Q: The target is a DUF2489 domain-containing protein from Gammaproteobacteria: MATSKLPKEYAQVAAVAEQMLSGQIHYLDGALQLSRLRHAVGAYENDPDFFPFIGINHEIDNLPIPGGFEYADQTLRNQYESEINASVEWAKAHSLHQCQALAERFG

The starting nanobody, numbered sequentially, is: QVQLQESGGGLEQAGDSLRLSCAASGLTFNTYAMGWFRQAPGKEREFVAYIFLSPPSTYYTNSVKGRFTISRDNAKNTVYLQMNSLKPEDTAVYYCARYVTDTDGGRPSSTIYWGQGTQVTVSS

Here is the predicted structure of the unmutated complex.
Amino acid sequence: MATSKLPKEYAQVAAVAEQMLSGQIHYLDGALQLSRLRHAVGAYENDPDFFPFIGINHEIDNLPIPGGFEYADQTLRNQYESEINASVEWAKAHSLHQCQALAERFG
Amino acid sequence: QVQLQESGGGLEQAGDSLRLSCAASGLTFNTYAMGWFRQAPGKEREFVAYIFLSPPSTYYTNSVKGRFTISRDNAKNTVYLQMNSLKPEDTAVYYCARYVTDTDGGRPSSTIYWGQGTQVTVSS
């Protein structure tokens, strides 16, 4: 009974997932957003469409990019470009299907 | 239907080691990850570890990093959880989980299947 019924958050999940698929937002920033949004739509740790994004959030927490890639300055992005690109490829390999599923499920 | 069979639970002393096994039977195509969750009495089921199958990658909750290792035997459709340096806080029912993609009819979705659980008890 504590599940949120806010259509805005449902639409936000779909929008973030679609923007990740189209490249309108950085894939890793989108993954962090999806991981945070899961509670607003009542999806917890055992939701299989959200679960890879929880793992991605944990894995990229070790990157020295405070505030996410949208807020990191250009010098810091350049410094870690190779690791960030490898992390994007890793994240897509583990989550692209679920990103598509979230766009469908909440769209 | 996919069935998951956990085994290897038991009573151990703090500092001991234990190895859990989870064998998946039935159709196993479209599995993208397998993993372990645990539930202590009066607590919610919590994530412990999982392994992505392709490309292989492992991920652990912070309280077990460095002590637990998840691995897999591709030939037997079996994952293992090696639990070293056991603590009383590790006492729980351990559940195997199998994460499956579904692309039937072109609609993407995911499903999780659970085993029945195996008890691990660690005394101090």

A: All structures and outcomes here are computed predictions, untested by experiment.

Q: The first trial swaps binder Tyr99 to Phe, Thr101 to Gln and Pro108 to Tyr, all in CDR3. Tyr99 touches target Pro48 and Phe51, Thr101 meets target His97, and Pro108 lies along the target helix at His97, Gln100, Ala101 and Glu104. What happens?

A: Predicted affinity increases, making this the current lead. Gln101 adds a hydrogen bond to target Gln98, Tyr108 adds a backbone hydrogen bond to target Glu104, and Phe99 keeps only target Phe51. The new bonds may anchor the loop, though no swap earns credit alone.

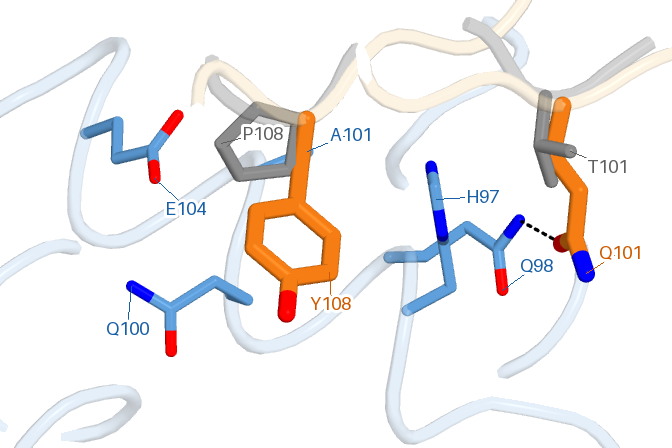
Pro108 to Tyr and Thr101 to Gln, with old side chains gray, new ones orange, and target His97, Gln98 and Glu104 blue. Each close-up shows one of several predicted models, with close polar atoms joined by dashes; the text goes by what most predictions agree on, which may be fewer bonds.

Q: Binder Pro55, in CDR2, rests against target His94. What about Pro55 to Tyr?

A: It is predicted to bind far worse. No reliable pose emerges; perhaps the ring is too bulky here.

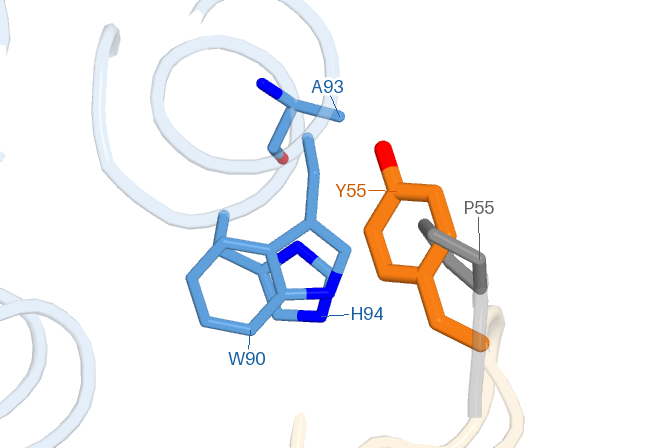
Pro55 to Tyr, overlaid on the earlier pose, near target Trp90, Ala93 and His94.

Q: And Phe99 to Tyr with Gln101 to Asp? Phe99 touches target Phe51, and Gln101 engages target His97 and Gln98.

A: Predicted affinity decreases sharply, leaving the pose uncertain. The starting design tolerates Tyr99, so suspicion falls on the shorter, charged Asp101.

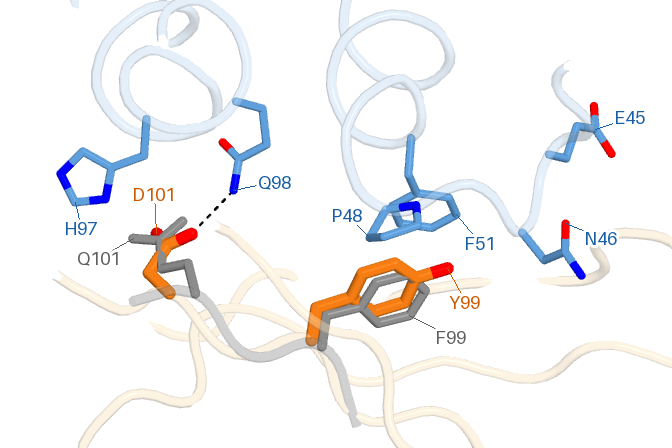
Gln101 to Asp and Phe99 to Tyr near target Pro48, Phe51, His97 and Gln98.

Q: What about Phe52 to Tyr, Pro55 to Gly and Tyr108 to Gly? Between them, the old residues cover target Pro52, His94 and the helix from His97 to Glu104.

A: The variant is predicted to bind much worse and cannot be placed reliably. The glycines may cost packing and loop rigidity.

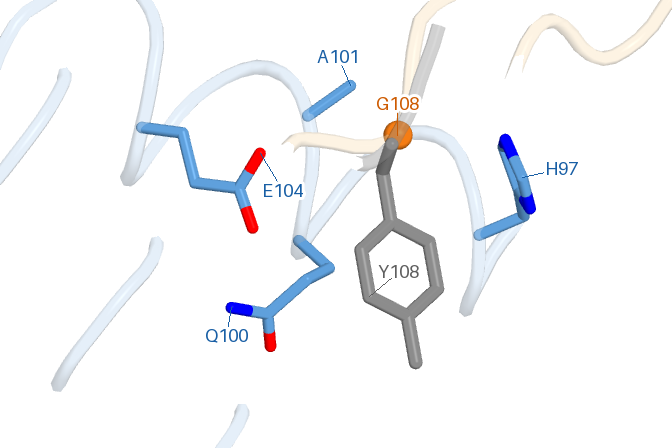
Tyr108 to Gly, overlaid on the earlier pose, near target His97, Gln100 and Glu104.

Q: And Pro55 to Gly alone, beside target His94?

A: Predicted affinity is essentially unchanged, and the current lead stays. Gly55 makes no lasting contact, while binder Tyr108 gains a hydrogen bond to target Gln100. The proline's packing seems dispensable.

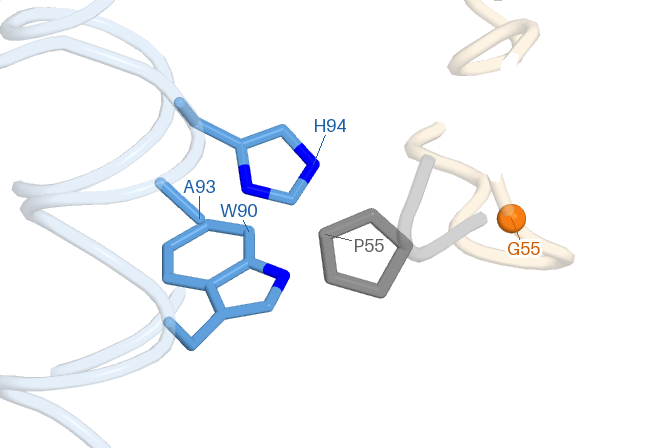
Pro55 to Gly near target Trp90, Ala93 and His94.

Q: Binder Tyr108 covers target His97, Gln100, Ala101 and Glu104. How does Tyr108 to Arg fare?

A: It is predicted to bind worse. Arginine hydrogen-bonds to target Gln100 but loses the packing against Glu104. A broad ring apparently suits this helix better than a flexible, positive chain.

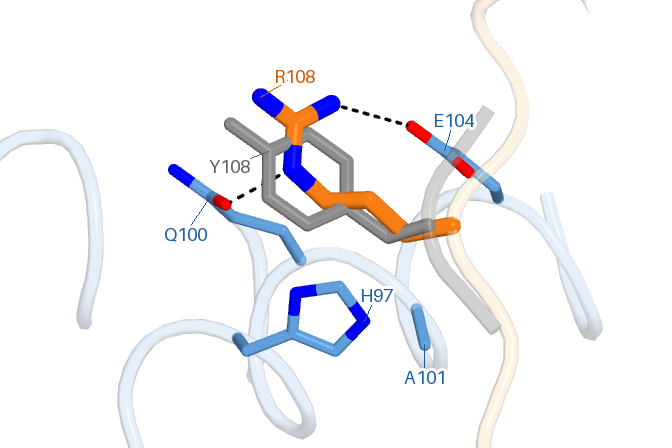
Tyr108 to Arg beside target His97, Gln100 and Glu104.

Q: What about Tyr108 to Pro on that helix, plus Asp102 to Thr, where the binder makes a backbone hydrogen bond to target His97?

A: Predicted affinity decreases. Thr102 keeps that bond, but Pro108 loses target Glu104, and binder Gln101 no longer bonds to target Gln98. A looser hold on the helix may be responsible.

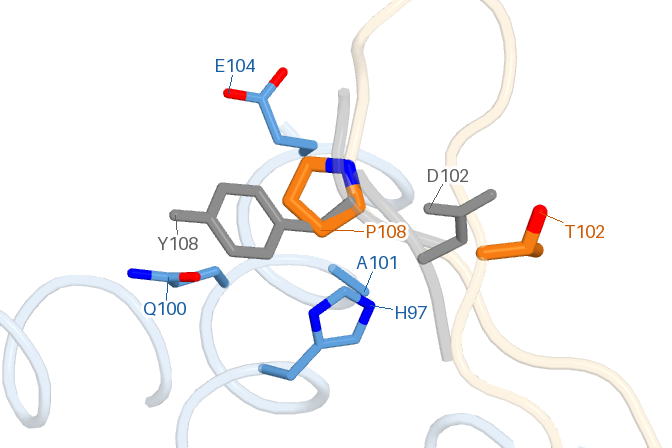
Tyr108 to Pro and Asp102 to Thr near target His97 and Glu104.

Q: Binder Tyr50, in CDR2, leans on target Phe51. What does Tyr50 to Arg do?

A: Predicted affinity decreases steeply, with no dependable pose. A charge is probably unwelcome against that hydrophobic ring.

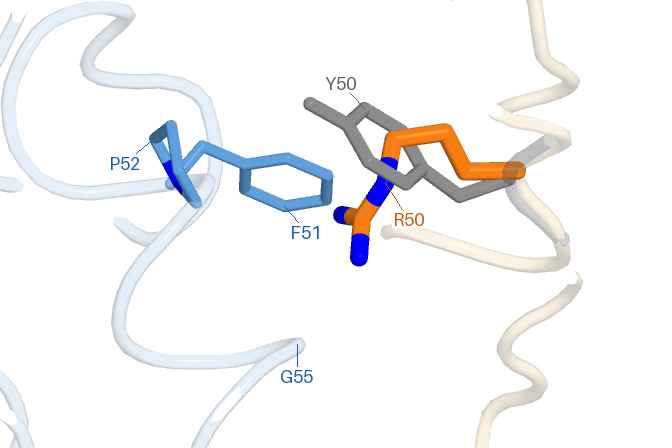
Tyr50 to Arg, overlaid on the earlier pose, near target Phe51, Pro52 and Gly55.

Q: And Tyr50 to Phe at that contact, with Thr103 to Ser and Gly106 to Leu? Those positions graze target His97 and Glu104, respectively.

A: Predicted binding stays about level, so the swaps are not kept. Phe50 still meets target Phe51, suggesting the hydroxyl is unnecessary, and the other positions remain peripheral.

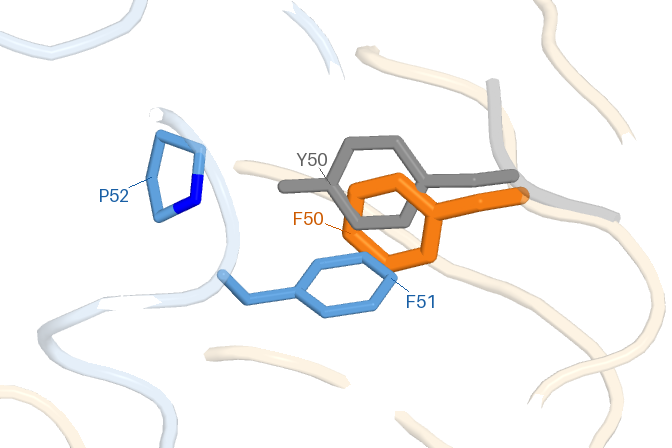
Tyr50 to Phe beside target Phe51 and Pro52.

Q: Next come Pro55 to Gly, Gln101 to Tyr and Asp102 to Arg, where the binder touches target His94, His97 and Gln98. What follows?

A: This design is predicted to bind far worse, without a credible pose. Gly55 is tolerated alone, so the added bulk or reversed charge in CDR3 is the likelier cause.

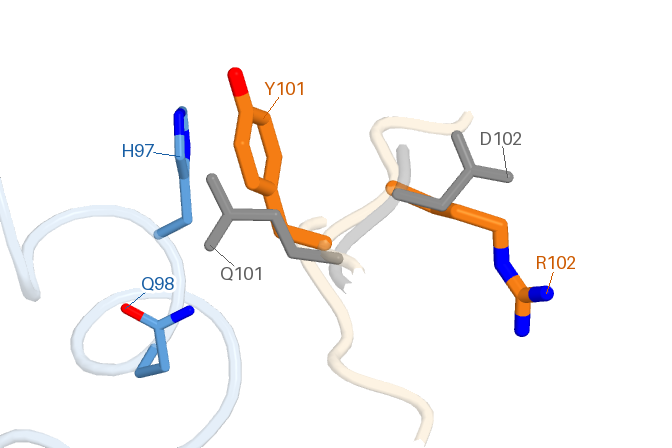
Gln101 to Tyr and Asp102 to Arg near target His97 and Gln98.

Q: Binder Thr103 only brushes target His97. What about Thr103 to Met?

A: There is a large decrease in predicted affinity. The pose is unresolved, and so faint an original contact does not explain the loss.

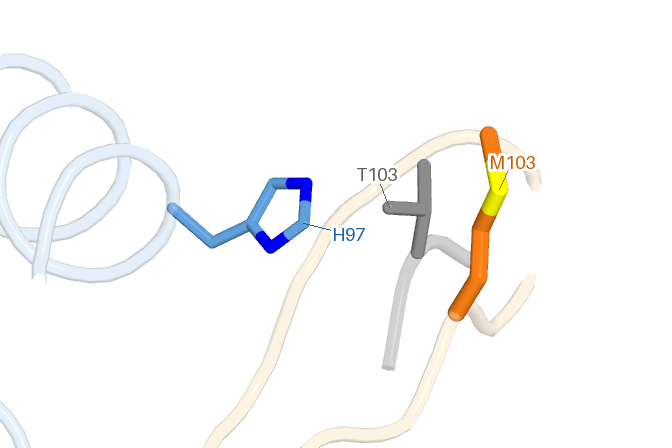
Thr103 to Met near target His97.

Q: And Thr103 to Gln, at the same spot?

A: It is predicted to bind worse. Gln103 has no stable contact, and binder Tyr108 loses its packing against target Glu104. With serine tolerated, longer side chains here may disturb the loop's shape.

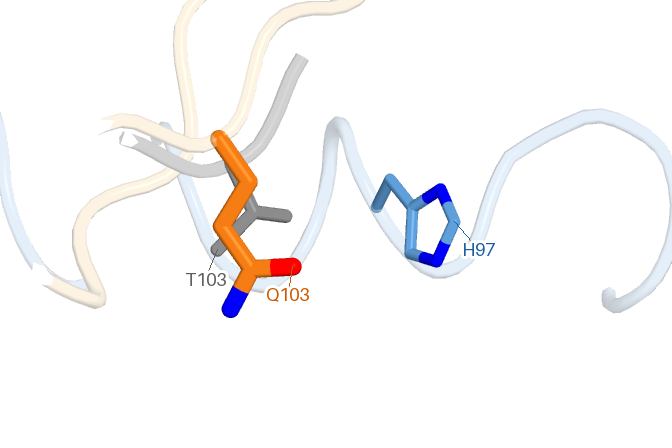
Thr103 to Gln near target His97.

Q: What about Phe52 to Tyr with Tyr108 to Pro? Binder Phe52 touches target Pro52 and His94, and Tyr108 spans target His97 to Glu104.

A: Predicted affinity decreases. Tyr52 loses target Pro52, and Pro108 loses target Glu104. Either loss could matter, despite contacts gained elsewhere.

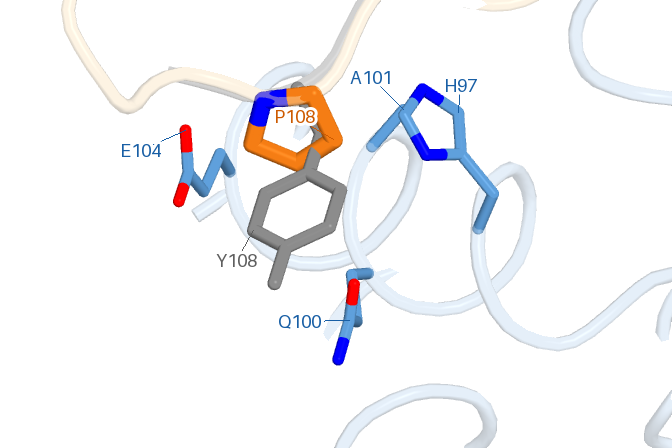
Tyr108 to Pro beside target His97, Gln100 and Glu104.

Q: Binder Tyr50 meets target Phe51, while Tyr59 meets target Gly55 and His58. How do Tyr50 to Asn and Tyr59 to Phe fare?

A: The pair is predicted to bind better and joins the current lead. The pose shifts, with Asn50 still against target Phe51 and Phe59 now reaching it too. A smaller neighbour may let the nonpolar ring settle there.

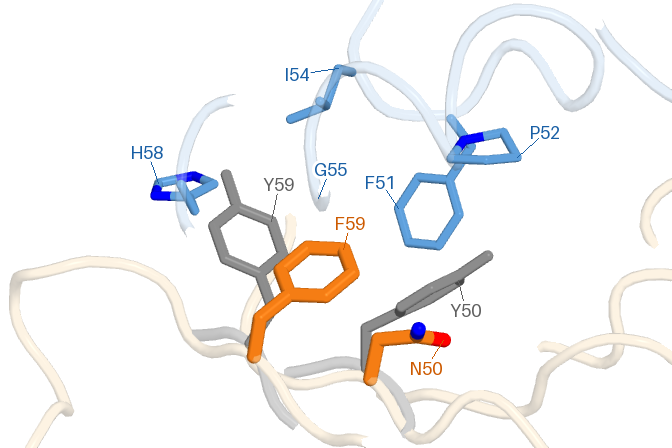
Tyr59 to Phe and Tyr50 to Asn near target Phe51, Gly55 and His58.

Q: What about Phe59 to Tyr alone, restoring the hydroxyl beside target Phe51, Gly55 and His58?

A: Predicted affinity decreases. The binder shifts, and Tyr59 instead hydrogen-bonds to target Glu18 and touches Leu21 and Ser22. With binder Asn50 present, the hydroxyl seems to fit the original patch poorly.

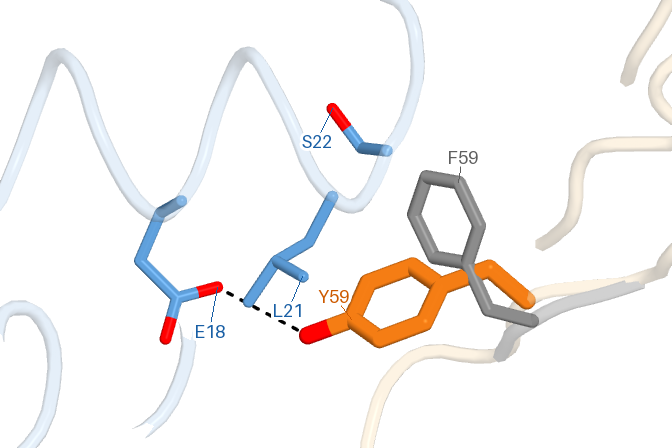
Phe59 to Tyr, with the old binder overlaid on the new pose, near target Glu18, Leu21 and Ser22.

Q: Binder Phe29, in CDR1, has no persistent target contact. What does Phe29 to Asp do?

A: Predicted affinity increases, and this becomes the current lead. Asp29 makes no persistent contact either, so the contacts leave the gain unexplained.

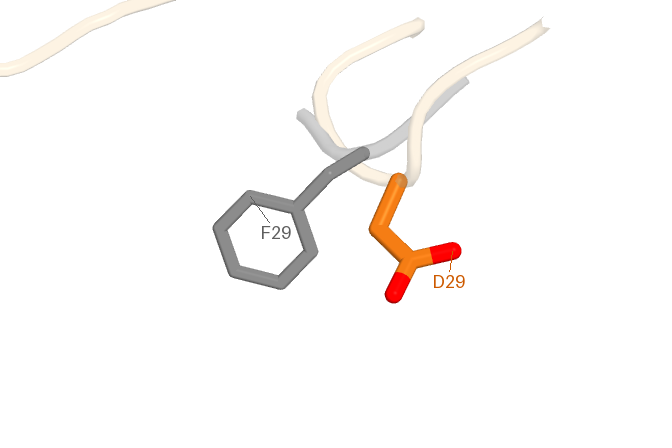
Phe29 to Asp, with no target residue close enough to draw.

Q: And Asn30 to Ser, next door and likewise off the interface?

A: Predicted affinity holds steady, so Asn30 stays. Ser30 also lacks a stable contact, though binder Ile112 picks up target Pro48.

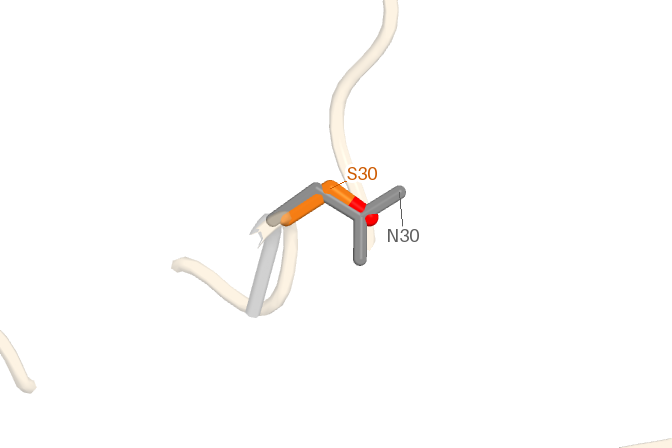
Asn30 to Ser, with no target residue close enough to draw.

Q: What about Phe59 to Ile and Tyr108 to Trp? Phe59 touches target Phe51, Gly55 and His58, and Tyr108 covers target His97 to Glu104.

A: Together they are predicted to bind worse. Trp108 keeps its contacts and adds a hydrogen bond to target Glu104, while Ile59 trades target His58 for Glu59 and Trp90. Losing the ring against His58 may be costly, but neither swap is isolated.

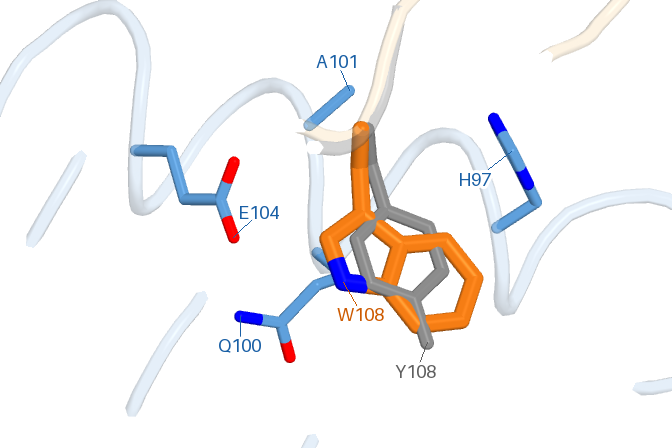
Tyr108 to Trp beside target His97, Gln100 and Glu104.

Q: And Phe52 to Gly with Ser110 to Met? Binder Phe52 contacts target Pro52, Trp90 and His94; Ser110 touches target Pro48 and hydrogen-bonds to Asp49 and Gln98.

A: Predicted affinity decreases greatly, and no trustworthy pose remains. Glycine removes the ring and methionine replaces a small hydrogen-bonding group with bulk, so either could be responsible.

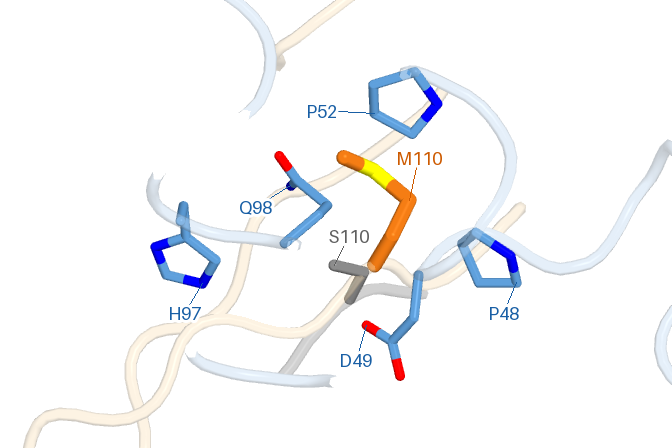
Ser110 to Met, overlaid on the earlier pose, near target Pro48, Asp49 and Gln98.

Q: Which design comes out best?

A: The current lead, carrying Asp29, Asn50, Phe59, Phe99, Gln101 and Tyr108. It has a confidently modelled interface and is predicted to bind far better than the start: QVQLQESGGGLEQAGDSLRLSCAASGLTDNTYAMGWFRQAPGKEREFVANIFLSPPSTFYTNSVKGRFTISRDNAKNTVYLQMNSLKPEDTAVYYCARFVQDTDGGRYSSTIYWGQGTQVTVSS

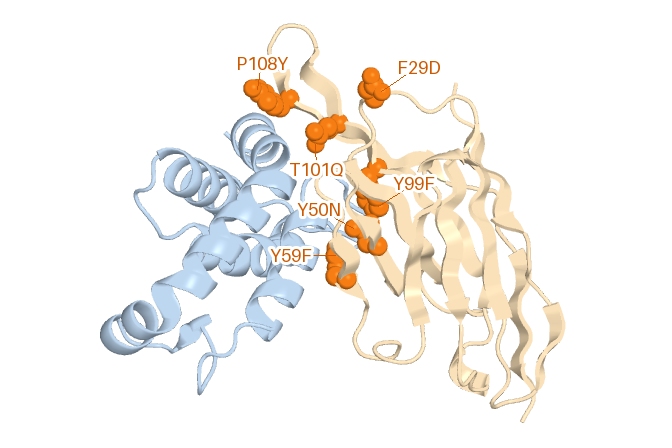
The final complex, with the target pale blue, the binder pale orange and the changed side chains as orange spheres.

Q: What does this target want from a binder?

A: The predictions favor uncharged, mostly aromatic cover for target Phe51, from binder Phe47, Asn50, Phe59 and Phe99, with binder Phe52 against target Pro52, Trp90 and His94. Along the target helix from His97 to Glu104, they favor a tyrosine ring at binder position 108 and neutral hydrogen-bonding side chains at 101 and 110, both reaching target Gln98. Binder Asp29 is favored too, for unclear reasons.

On the binder, they disfavor arginine at 50 or 108, tyrosine at 55, long side chains at 103, and Tyr59 alongside Asn50. Replacing Phe52, Gln101 or Ser110 also looks risky, though that evidence comes only from combined swaps.